Mutational analysis of a minibinder against a MerR family regulator

The target is a MerR family transcriptional regulator from Bacteroidota.

Target sequence: MSTTYIKITDFCGSHGIETTYVERLQDYGLISLHDREFIQHEELPRVEKIIRLNREMDINFEGIDVILNLLERIEKLDTDVQKLRNRLNLYE

Starting binder sequence: MKKEERRLKRIEKRFERGAPNFKPALKKLEEDLKILRELKENVKNEEDREELEEIIEEREDLLEDFKKVLKELKKRFEKKIKKRKKKLKS

Predicted structure:
């Protein structure tokens, strides 16, 4: 059985950031950490996206939360529209 | 110095591709709205039409919000790159 986690200290070292930064992301509710020490492998793209939005595009955590929420809502909408179209097409 | 210059070029490339990470979602939402409006035009049942109107309104609000945020992000990003290029020259 292989682990799918990366330790925060390793992640932060490779990205040149402080571990307290990642802890702040969790405290704000933008990410989830395992035991406050580990990032799940499938969470890495989300964490890296948040860092880019914050550090490279100068968007604060509140703005990032809005953006991520909007993206999630758009993905949800696509499914709902398809369900509705199928339902209404059954009115033969 | 070389490190920072490479970082700035990467940032510019990522915005040109990364802001478009939002573009497929935005385009899909616009396409879905077109489908919904077409369905609304063809539906005769008033209950179905009211349901469609509510769904369309919610999606239109979301689309408008997303466009405003994306426009503001692009403006902020362009300012940040311009400021960094100026700092590197000095």
């Amino acid at each position: 059985m292989s682990t799918t986690y990366i330790k925060i200290t390793d992640f932060c070292g490779s990205h040149g950031i402080e571990t307290t930064y990642v802890e702040r992301l969790q405290d704000y509710g933008l990410i989830s950490l395992h035991d406050r020490e580990f990032i799940q492998h499938e969470e890495l793209p989300r964490v890296e996206k948040i860092i880019r939005l914050n550090r490279e595009m100068d968007i604060n955590f509140e703005g990032i939360d809005v953006i991520l929420n909007l993206l999630e809502r758009i993905e949800k909408l696509d499914t709902d529209v398809q369900k509705l179209r199928n339902r209404l097409n059954l009115y033969e | 110095m070389k490190k920072e210059e490479r970082r700035l070029k990467r940032i510019e490339k990522r915005f040109e591709r990364g802001a478009p990470n939002f573009k497929p979602a935005l385009k899909k939402l616009e396409e879905d709205l077109k489908i919904l409006r077409e369905l609304k035009e063809n539906v005769k049942n008033e209950e179905d039409r009211e349901e469609l109107e509510e769904i369309i309104e919610e999606r239109e609000d979301l689309l408008e919000d997303f466009k405003k945020v994306l426009k503001e992000l692009k403006k902020r990003f362009e300012k940040k790159i311009k400021k960094r290029k100026k700092k590197l020259k000095s």

All structures and binding effects described here, however plausible, are computed predictions rather than measurements.

1. The first design carries V69->A and L73->K in binder helix 3. The starting binder, which serves as the reference until a design improves on it, has no reliable placement on the target and thus no assignable contacts. Predicted affinity is lower, and both mutations are dropped. The mutant cannot be placed reliably either, so contacts offer no explanation.

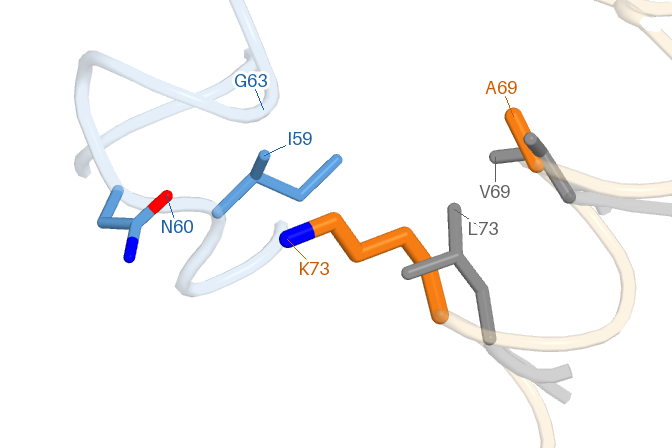
L73->K and V69->A are shown with the old binder laid onto the new pose, old side chains in gray, new ones in orange and target I59, N60 and G63 in blue. The close-ups each come from a single predicted structure, whose polar contacts are dashed; the text goes by what most predictions agree on, which may be fewer bonds.

2. D32->N neutralizes an aspartate in binder helix 2 whose contacts are likewise undefined. The design comes out ahead in the prediction and becomes the reference. The binder now takes a definite position, with its N32 against target L77. Target D78 is nearby, so removing a negative charge may relieve repulsion.

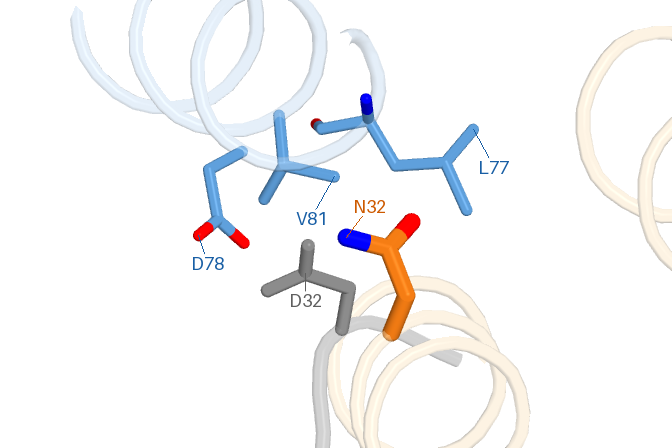
D32->N is shown with target L77, D78 and V81.

3. N21->F replaces a small polar residue of helix 2 that touches target L71. The mutation is expected to enhance affinity and is kept. The phenylalanine reaches target K49 and L53 as well as L71, and the backbone of binder R17 gains a hydrogen bond to target R52. The ring probably covers the leucines and the aliphatic part of the lysine better than an amide can.

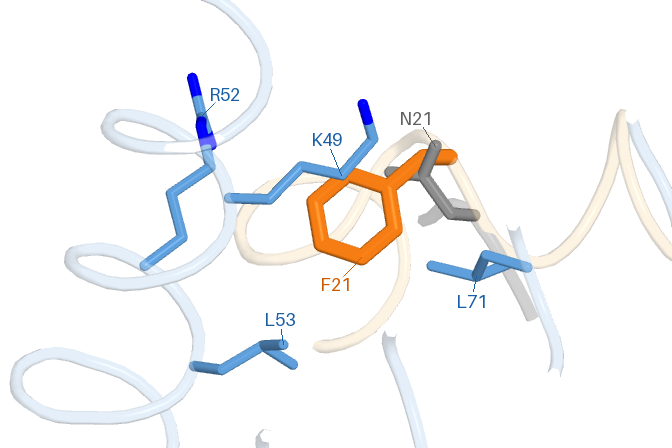
N21->F is shown with target K49, R52, L53 and L71.

4. F66->L and F77->K remove two rings from helix 3, the first lying against target L70, L71 and I74, the second against target M57. This design underperforms in silico and is set aside. Binder L66 retains only target L70, and binder K77 finds no stable partner. Binder L73 picks up target M57, but other contacts lapse, including the hydrogen bond from binder R17. Reduced hydrophobic coverage is a likely cause, though neither mutation can be singled out.

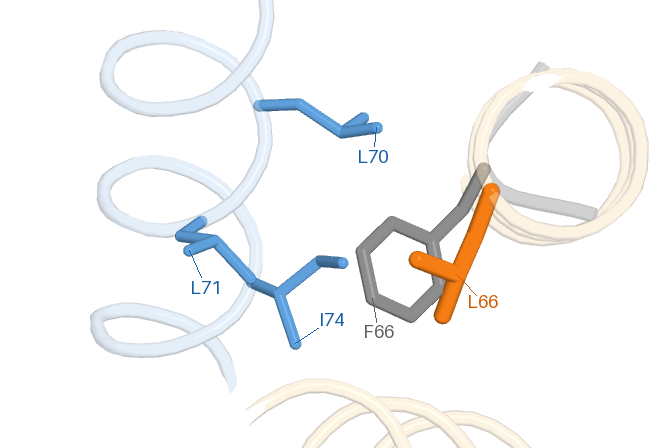
F66->L is shown with target L70, L71 and I74.

5. D48->H alters a helix 3 residue that rests on target L88. The mutation is predicted to be tolerated, without benefit, and the reference stands. Histidine touches the same leucine, suggesting that this contact does not depend on a negative charge.

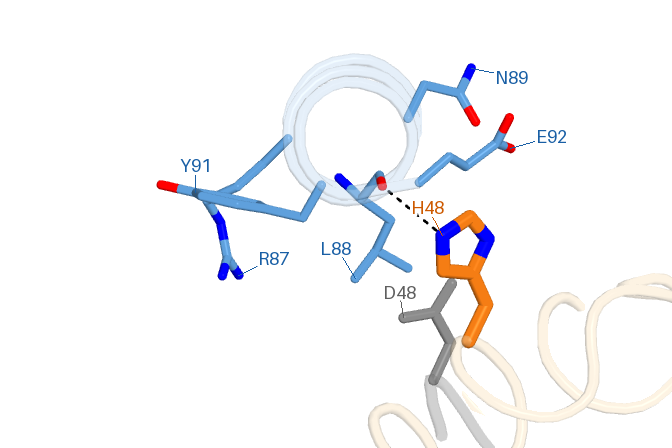
D48->H is shown with target R87, L88, N89, Y91 and E92.

6. I35->Y in helix 2 is paired with L62->I in helix 3. Binder I35 only grazes target V81 and R85, whereas binder L62 sits against target R73 and I74. Predicted affinity is much lower, and the pair is discarded. The binder no longer docks in a dependable way. The bulky tyrosine or the β-branched isoleucine could disturb the fit between helices, but their effects cannot be separated.

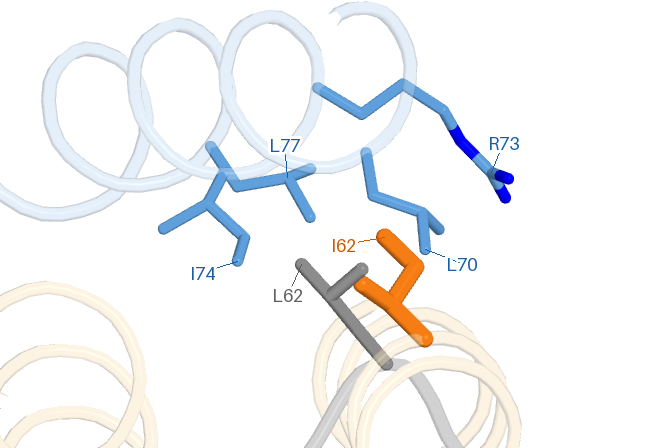
L62->I is shown with target L70, R73, I74 and L77.

7. L62->R changes that leucine alone, again at its contact with target R73 and I74. The design falls far behind in the prediction, so leucine stays. Once more, no reliable binding mode emerges. Arginine would bring a positive charge beside target R73 and into largely nonpolar surroundings, which plausibly disrupts packing.

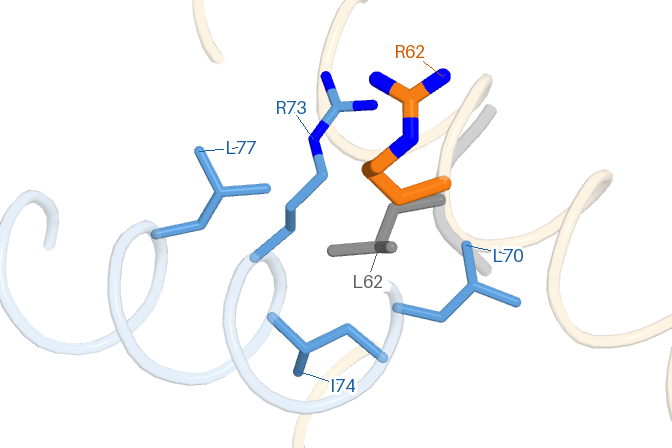
L62->R is shown with target L70, R73, I74 and L77.

8. N32->G removes a side chain that now touches target L77 and V81. Predicted affinity is essentially unchanged, and the reference keeps asparagine. Glycine makes no lasting contact, and binder K28 loses its salt bridge to target D78. Since glycine serves about as well, the earlier gain at this position probably owes more to losing aspartate than to acquiring asparagine.

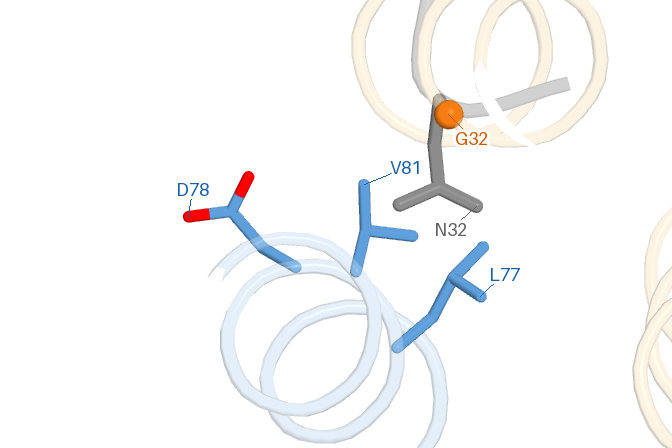
N32->G is shown with target L77, D78 and V81.

9. L73->A shortens a helix 3 side chain that meets target I59 and I67. The mutation is predicted to be severely damaging and is rejected. Alanine reaches only target I59, and a new contact between binder F22 and target M57 does not compensate. The position appears to need a nonpolar side chain long enough to span both isoleucines.

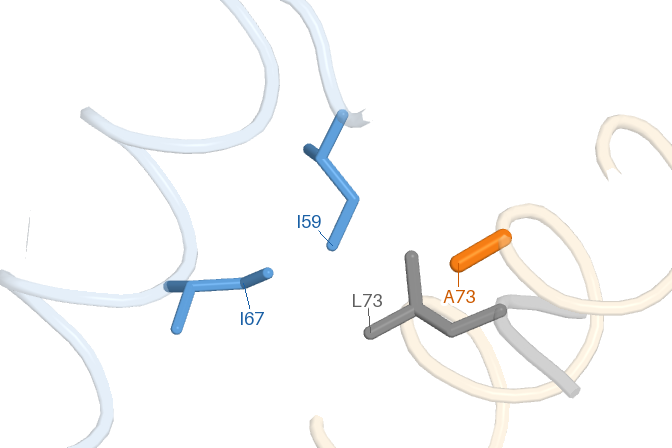
L73->A is shown with target I59 and I67.

10. G18->A adds a methyl group in helix 1, at a residue whose backbone hydrogen-bonds to target R52. The design outperforms the reference in silico and replaces it. The hydrogen bond persists and binder F66 loses touch with target L70, so the contacts do not explain the gain. Alanine favors helices more than glycine does and may steady this stretch of backbone.

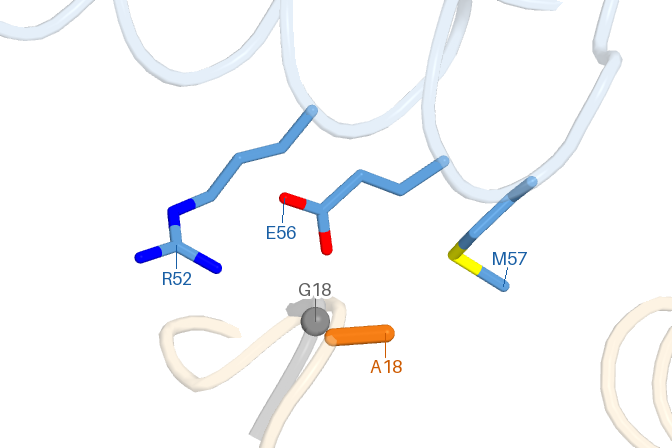
G18->A is shown with target R52, E56 and M57.

11. L39->F enlarges a helix 2 residue touching target L90, while D65->L replaces a helix 3 aspartate with no consistent partner. Together they are predicted to be advantageous, and both are carried forward. Binder F39 contacts target V81, R85 and L90, and binder L65 meets target L70. Binder K28 trades its salt bridge with target E75 for simple packing and stops packing against target D78. Either mutation could help by burying more nonpolar surface.

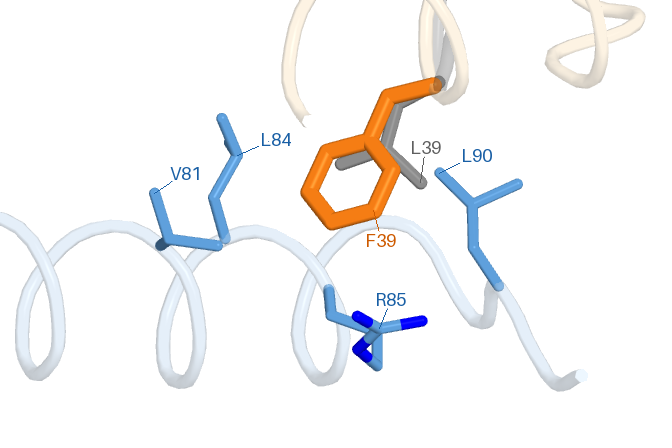
L39->F is shown with target V81, L84, R85 and L90.

12. L29->I in helix 2 accompanies R59->A in helix 3. Binder L29 lies against target I74 and L77, and binder R59 touches target L77 and forms a salt bridge with target D80. Predicted affinity is higher, making this the new reference. Both positions keep their nonpolar partners, although the bridge to target D80 is gone. Among other shifts, binder K28 moves its salt bridge from target D78 to E75, and binder N32 gains target V81. The helices may settle together more comfortably, but the contacts give no clear reason.

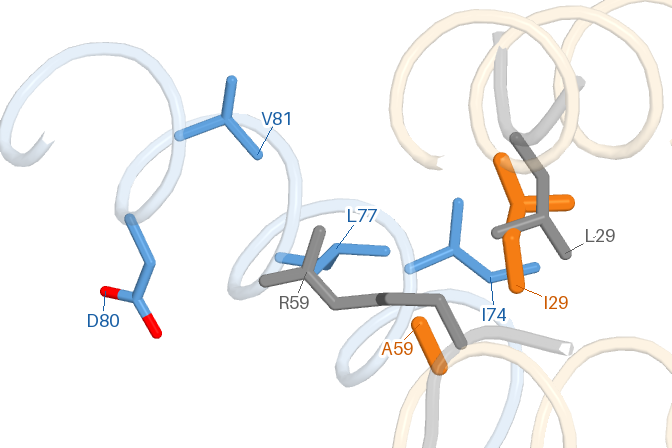
L29->I and R59->A are shown with target I74, L77, D80 and V81.

13. F21->Y and F39->D make two aromatic positions more polar. Binder F21 touches target K49, R52, L53 and L71, and binder F39 covers target V81, L84, R85, L88 and L90. The combination is expected to reduce affinity and is not adopted. Tyrosine loses target L71, while aspartate exchanges all of the ring's packing for a salt bridge to target R85. Lost hydrophobic contact probably outweighs the new ion pair, though each mutation's share is unknown.

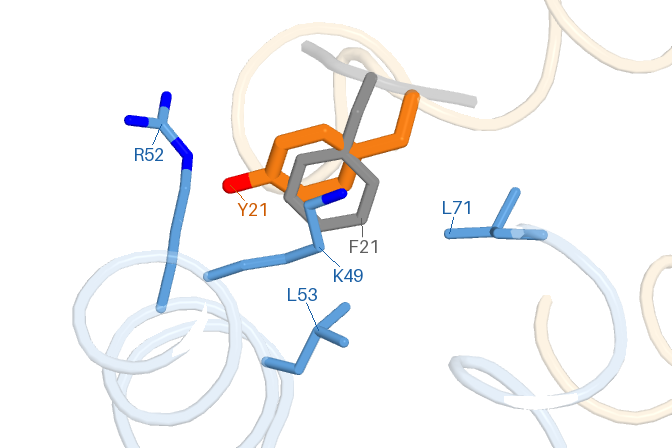
F21->Y is shown with target K49, R52, L53 and L71.

14. K34->S changes a helix 2 residue with no persistent target contact, and V69->Q changes one in helix 3 that touches target L70. The design comes out about level in the prediction, leaving the reference in place. Serine also lacks a partner, and glutamine still meets target L70, although binder L65 no longer does. Glutamine's methylene groups may stand in for valine.

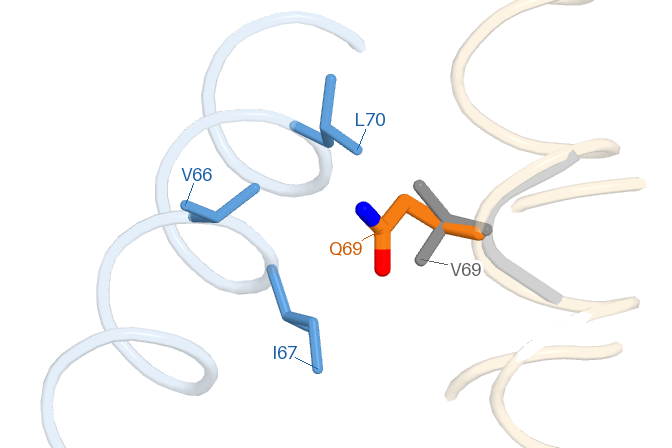
V69->Q is shown with target V66, I67 and L70.

15. F22->Y adds a hydroxyl to a helix 2 ring nestled against target L53, M57 and I67. The mutation is predicted to be damaging, and phenylalanine is retained. Tyrosine holds no stable contact with the target. Binder A18 and F21 also lose their interactions with target R52, and binder I29 loses target L77. This nonpolar patch probably cannot satisfy a buried hydroxyl, so the ring is displaced.

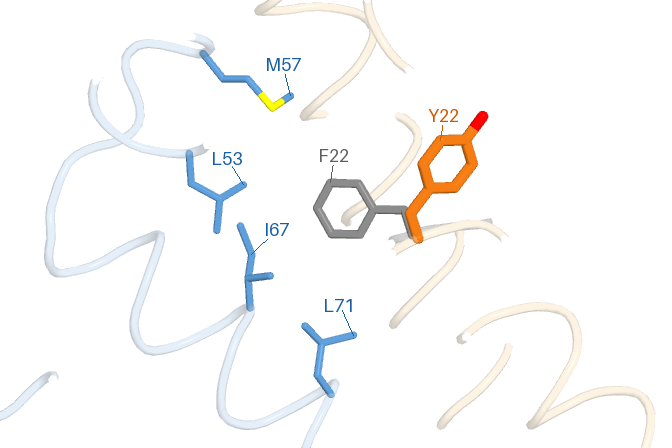
F22->Y is shown with target L53, M57, I67 and L71.

16. R14->Q and R17->L remove two positive charges from helix 1. Binder R14 has no regular partner, and binder R17 hydrogen-bonds to target R52 through its backbone. The pair is predicted to be neutral and is not carried forward. Glutamine makes no steady contact, and leucine preserves the hydrogen bond, presumably because a main-chain interaction does not require the arginine side chain.

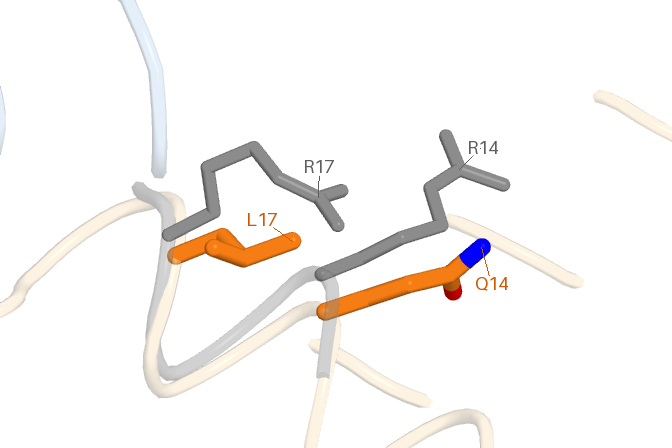
R17->L and R14->Q are shown, with no target residue near enough to be drawn.

The best design overall is design 12, which comes out far ahead of the starting binder in the prediction and has a confidently modelled interface. It carries G18->A, N21->F, L29->I, D32->N, L39->F, R59->A and D65->L.

Final binder sequence: MKKEERRLKRIEKRFERAAPFFKPALKKIEENLKILREFKENVKNEEDREELEEIIEEAEDLLELFKKVLKELKKRFEKKIKKRKKKLKS

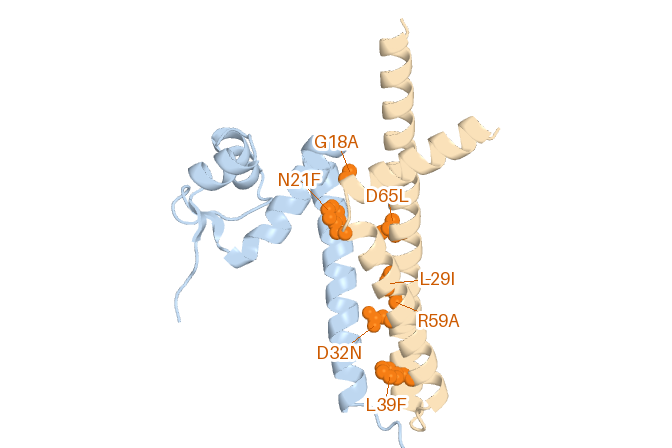
The final complex is shown with the target in pale blue, the binder in pale orange and the side chains that differ from the start as orange spheres.

The predictions favor a binder that lays a long hydrophobic face, built from helices 2 and 3, along the target. At one end, binder F21 and F22 cover the patch formed by target L53, M57, I67 and L71, and binder L73 spans target I59 and I67. Nearby, the binder backbone at positions 17 and 18 hydrogen-bonds to target R52, with alanine preferred over glycine at 18.

In the middle, the predictions favor leucine at binder position 62, against target R73 and I74, and an uncharged residue at binder position 32, near target D78. Binder I29, A59, L65 and F66 extend the nonpolar face over target L70, L71, I74 and L77, and binder F39 covers target V81, L84, L88 and L90 at the far end. Support for these five binder residues comes only from paired mutations.

The changes to avoid in the binder, according to the predictions, are a ring hydroxyl at 22, aspartate at 32, arginine at 62 and truncation at 73, along with the paired replacement of phenylalanines at 21 and 39 or at 66 and 77, and tyrosine at 35 combined with isoleucine at 62. Binder positions 14, 17, 34, 48 and 69 accept the substitutions tried with little change in predicted affinity.